# Nanobody variants against a bacterial GIY-YIG domain-containing protein

The target, a bacterial GIY-YIG domain-containing protein: MVQEYKGPYQYSDKVVGDWNSDEIGVYYCGYLSNGKLTVLYVGRGVGDGGIRGRLLNHLRNDYWPDVTHFGYRVCSTTKEAEDFEASEIKRLQPKYNKQGK

The starting nanobody: QVQLQESGGGLVQAGGSLRLSCAASERGVFTDFSGWYRQAPGKEREFVATIHGDGVTNYADSVKGRFTISRDNAKNTVYLQMNSLKPEDTAVYYCAAARTVRGRPTEYWGQGTQVTVSS

The site combined the target's Pro65–Asp66 loop with strand residues Tyr31, Leu32, Ser33, Thr68 and His69. The nanobody's CDR2 lay against the strands, while CDR1 and several framework residues met the loop. CDR3 extended to a helical patch formed by the target's Lys95, Tyr96 and Gln99.

All structures and outcomes here were computed, and none was checked by experiment. Residues are numbered sequentially along each chain, without an antibody scheme. Each mutant was compared with the reference, the best design up to that point.

## 1. His52→Leu

The nanobody's His52, in CDR2, rested against the target's Tyr31 and Asp66. With leucine there, predicted affinity was far lower, and the mutant could not be placed reliably on the target. Leucine gives up both a flat ring and polar nitrogens, and either loss may have mattered.

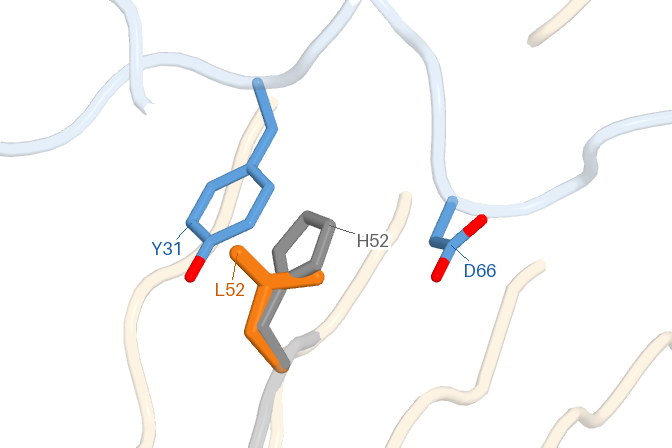
His52→Leu overlaid on the reference pose, with the old side chain gray, the new one orange and target residues Tyr31 and Asp66 blue. Only one of the repeated predictions is pictured each time, with dashes for its possible hydrogen bonds; some don't hold up in repeat predictions, and the text doesn't count them.

## 2. Phe33→Met

In CDR1, Phe33 covered the target's Pro65 and Asp66. The methionine mutant was predicted to bind much more weakly and had no well-defined binding mode. Aromatic rings stack well on proline, and a flexible chain was probably a poor substitute.

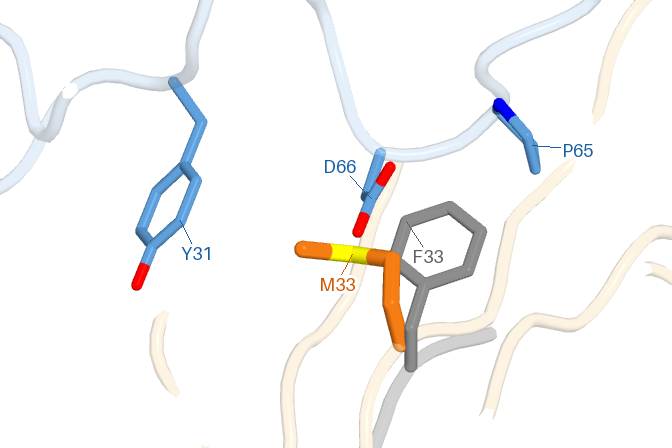
Phe33→Met overlaid on the reference pose, beside target Tyr31, Pro65 and Asp66.

## 3. Asn58→Phe and Ala96→Leu

Asn58 in CDR2 hydrogen-bonded to the target's Leu32 backbone, Thr68 and His69, while Ala96 in CDR3 only grazed its Pro65. This pair came out far behind in the prediction, with no trustworthy complex. Phenylalanine cannot make those hydrogen bonds, though either mutation could have been responsible.

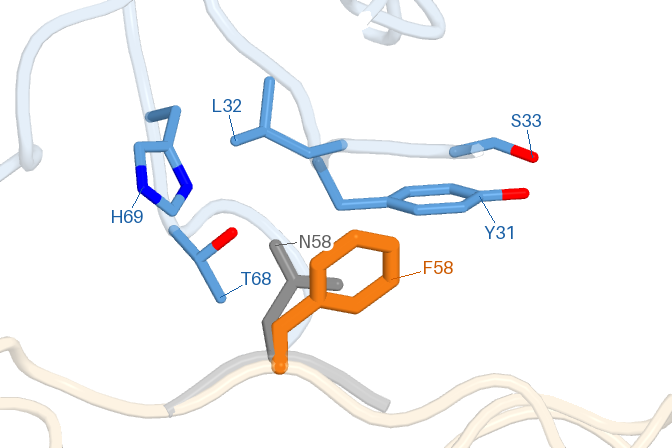
Asn58→Phe overlaid on the reference pose, among target Leu32, Thr68 and His69.

## 4. Phe33→Leu and Ala98→Trp

The nanobody's Phe33 lay over the target's Pro65 and Asp66, and Ala98 in CDR3 just reached that proline. The modelled interaction became much weaker, and the placement uncertain. Losing the phenyl ring, adding a bulky indole, or both may have spoiled the fit around the loop.

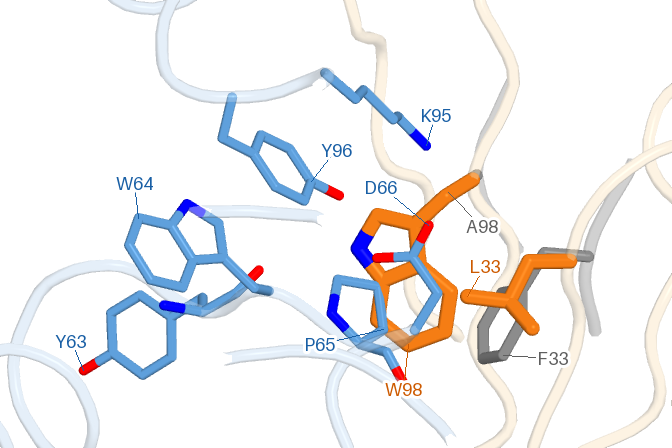
Phe33→Leu and Ala98→Trp overlaid on the reference pose, near target Pro65, Asp66, Lys95 and Tyr96.

## 5. His52→Phe

This mutation kept a ring where the nanobody's His52 met the target's Tyr31 and Asp66. The mutant was expected to be a far weaker binder, and no dependable complex emerged. Aromaticity alone was apparently insufficient, which points to histidine's polarity or smaller ring.

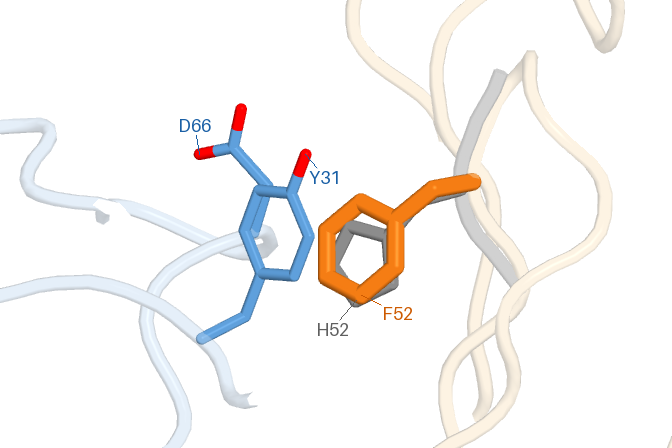
His52→Phe overlaid on the reference pose, against target Tyr31 and Asp66.

## 6. His52→Ala

Here the same CDR2 side chain, touching the target's Tyr31 and Asp66, was cut back to a methyl group. Predicted affinity fell steeply, leaving the nanobody's orientation unresolved. Crowding cannot explain this result, so histidine probably supplied a favorable interaction that leucine, phenylalanine and alanine all lacked.

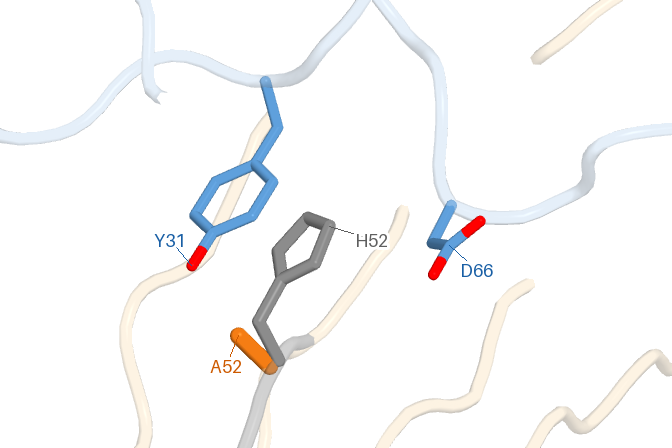
His52→Ala overlaid on the reference pose, facing target Tyr31 and Asp66.

## 7. Pro105→Ala

Pro105 in CDR3 leaned on the target's Lys95, Tyr96 and Gln99. The alanine mutant was predicted to bind more tightly and replaced the starting design as the reference. In place of that packing, the Ala105 backbone hydrogen-bonded to the target's Gln99. Removing proline frees a backbone NH and loosens the chain, which may have let CDR3 settle more comfortably.

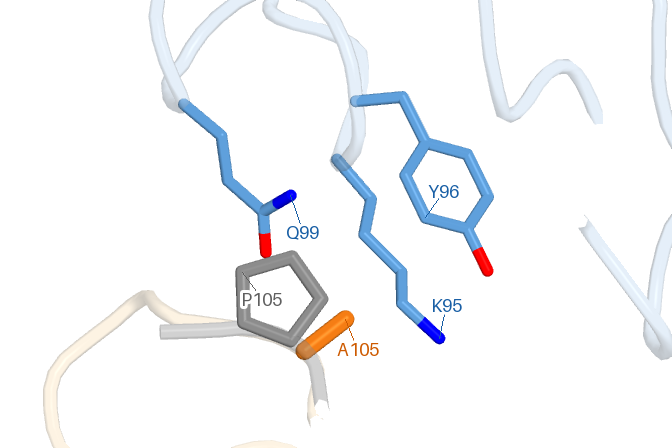
Pro105→Ala beside target Lys95, Tyr96 and Gln99.

## 8. His52→Leu and Glu107→Thr

In the new reference, His52 still contacted the target's Tyr31 and Asp66, and Glu107 in CDR3 lay against target Tyr63 and Pro65. The double mutant fell far behind in the prediction, with no credible placement. His52→Leu had done as much alone, so little could be learned about threonine.

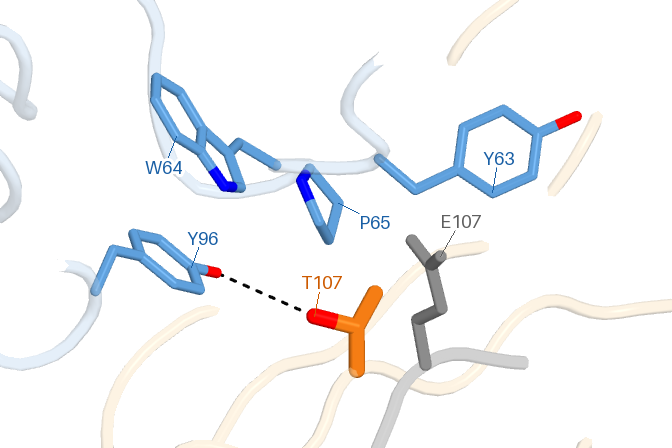
Glu107→Thr with target Tyr63, Trp64, Pro65 and Tyr96.

## 9. His52→Phe and Ala98→Val

These mutations altered the nanobody's histidine at target Tyr31 and Asp66 and its alanine at the edge of target Pro65. Binding was predicted to be much weaker, and the geometry was unreliable. The phenylalanine, already costly by itself, could have masked any effect of valine.

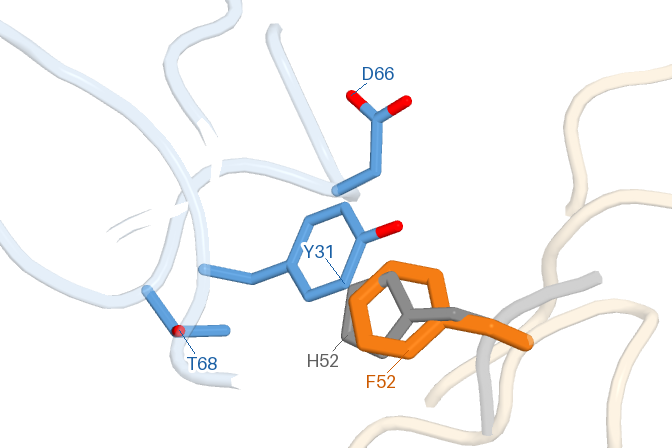
His52→Phe overlaid on the reference pose, near target Tyr31, Asp66 and Thr68.

## 10. His52→Asn and Thr100→Ile

The nanobody's His52, next to target Tyr31 and Asp66, was changed along with Thr100 in CDR3, which brushed target Lys95. Predicted affinity was far lower, with no settled binding mode. Asparagine may offer histidine's polarity without its packing surface, but the second mutation prevents a firm conclusion.

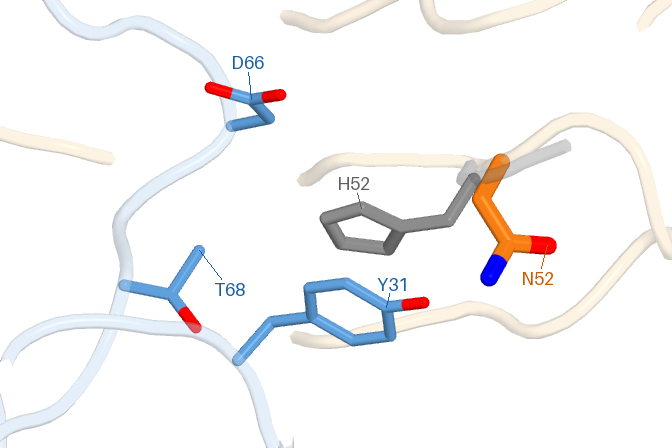
His52→Asn overlaid on the reference pose, near target Tyr31, Asp66 and Thr68.

## 11. Asp54→Asn

Asp54 in CDR2 made only glancing contact with the target's Tyr31 and Ser33. Its amide counterpart was expected to be a much weaker binder and gave no convincing complex. The contacts do not explain this, although the negative charge or the shape of the CDR2 turn may have mattered.

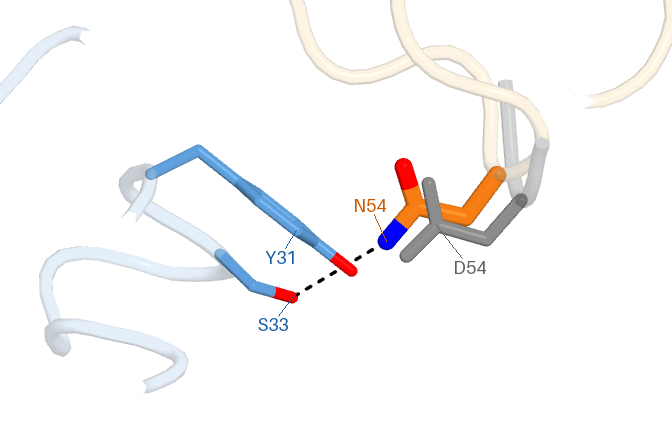
Asp54→Asn beside target Tyr31 and Ser33.

## 12. Asn58→Tyr

The nanobody's Asn58 linked the target's Leu32 backbone, Thr68 and His69 through hydrogen bonds. Tyrosine weakened the modelled interaction greatly and left the placement in doubt. Its hydroxyl sits at the end of a long, rigid ring, probably too far out to reproduce the compact amide's bonds.

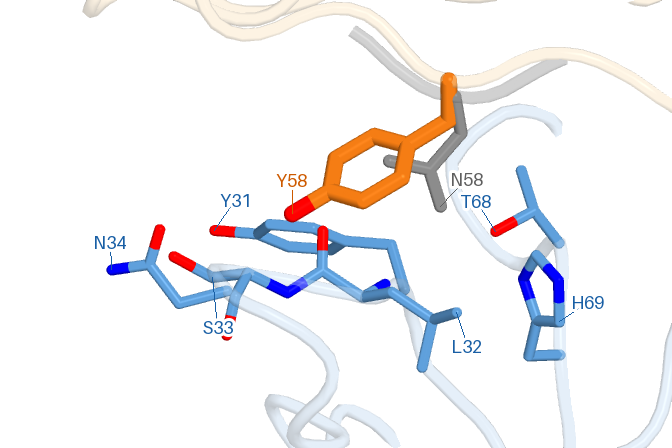
Asn58→Tyr overlaid on the reference pose, among target Leu32, Thr68 and His69.

## 13. Ala96→Ile

At the base of CDR3, Ala96 scarcely reached the target's Pro65. The isoleucine mutant came out far behind in the prediction and had no reliable orientation. A branched side chain may have crowded nanobody residues around the proline, which would also fit the earlier result involving Ala96→Leu.

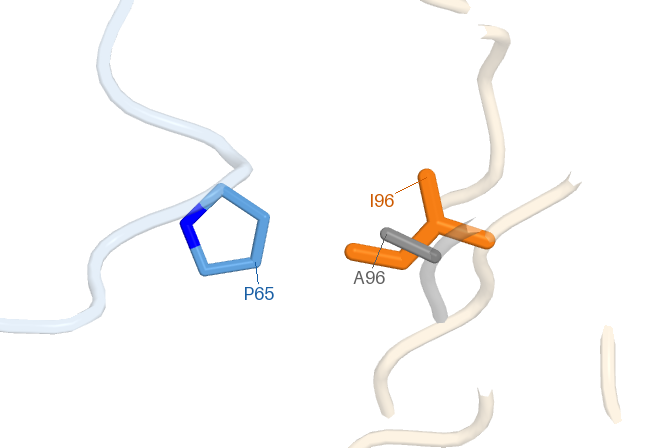
Ala96→Ile next to target Pro65.

## 14. Ala98→Leu and Gly103→Glu

Both CDR3 residues made marginal contacts in the reference, Ala98 with the target's Pro65 and Gly103 with its Gln99. Predicted affinity was higher, and both mutations joined Ala105 in the reference. Leu98 packed against target Pro65 and Asp66, and Glu103 formed a salt bridge with target Lys98, while Ala105 lost its hydrogen bond to Gln99. Either new contact could have accounted for the gain.

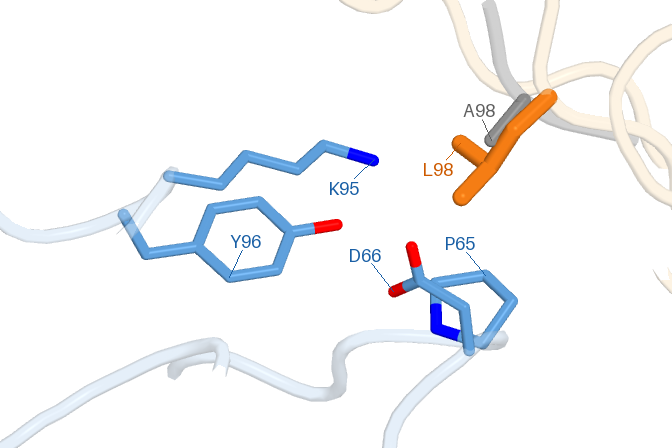
Ala98→Leu with target Pro65, Asp66, Lys95 and Tyr96.

## 15. Glu107→Ser

The nanobody's Glu107 now rested on the target's Pro65. With serine, the modelled interaction grew stronger, and this mutant became the reference. Ser107 kept the proline contact, and the Ala105 backbone regained its hydrogen bond to target Gln99. A smaller, uncharged side chain may have given CDR3 room to adjust.

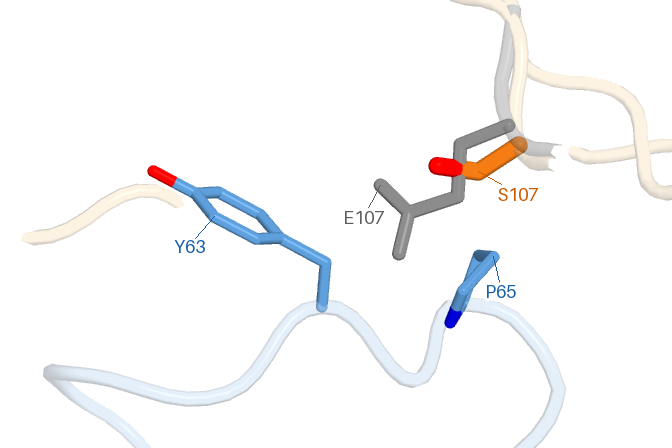
Glu107→Ser beside target Tyr63 and Pro65.

## 16. Leu98→Ala

This mutation returned the nanobody's Leu98, which lay against target Pro65 and Asp66, to alanine while keeping Glu103. The mutant was predicted to bind far more weakly, so the reference stood. Ala98 only skimmed the proline. This isolated leucine's contribution in that background, most likely from filling space beside the target's loop.

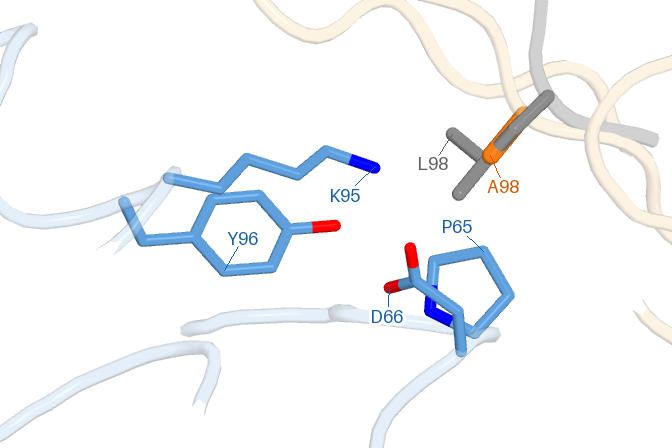
Leu98→Ala with target Pro65, Asp66, Lys95 and Tyr96.

## What this target wants from a binder

The best design was mutant 15, carrying Ala98→Leu, Gly103→Glu, Pro105→Ala and Glu107→Ser. It came out far ahead of the start in the prediction, with a confidently modelled interface.

Its sequence: QVQLQESGGGLVQAGGSLRLSCAASERGVFTDFSGWYRQAPGKEREFVATIHGDGVTNYADSVKGRFTISRDNAKNTVYLQMNSLKPEDTAVYYCAALRTVRERATSYWGQGTQVTVSS

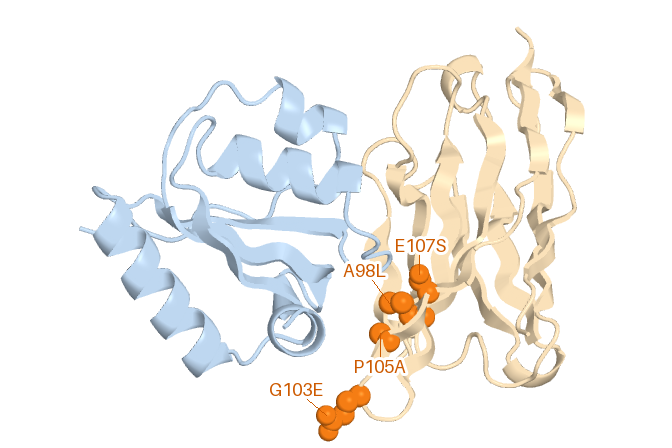
The whole final complex, with the target pale blue, the nanobody pale orange and side chains that differ from the start as orange spheres.

The predictions favored close packing around the target's Pro65–Asp66 loop, using the nanobody's aromatic Phe33 and aliphatic Leu98. Framework Tyr37 and Trp109 also met the proline but were never varied. Against the target's strands, the predictions favored specific polar residues in CDR2: the small polar ring of His52, the carboxylate of Asp54 and the hydrogen-bonding amide of Asn58.

In CDR3, the small residues Ala105 and Ser107 were preferred, accompanied by a backbone hydrogen bond to target Gln99. The value of Glu103 remained uncertain, since it was never tested alone and its salt bridge was not among the final model's main contacts.

The predictions argued against nonpolar replacements for the nanobody's His52, losing the ring at position 33, an amide at 54, an aromatic at 58 and added bulk at 96. A light contact was no sign that a position was free to change: positions 54, 96 and 98 all began with one, and of these only 98 gained from a substitution.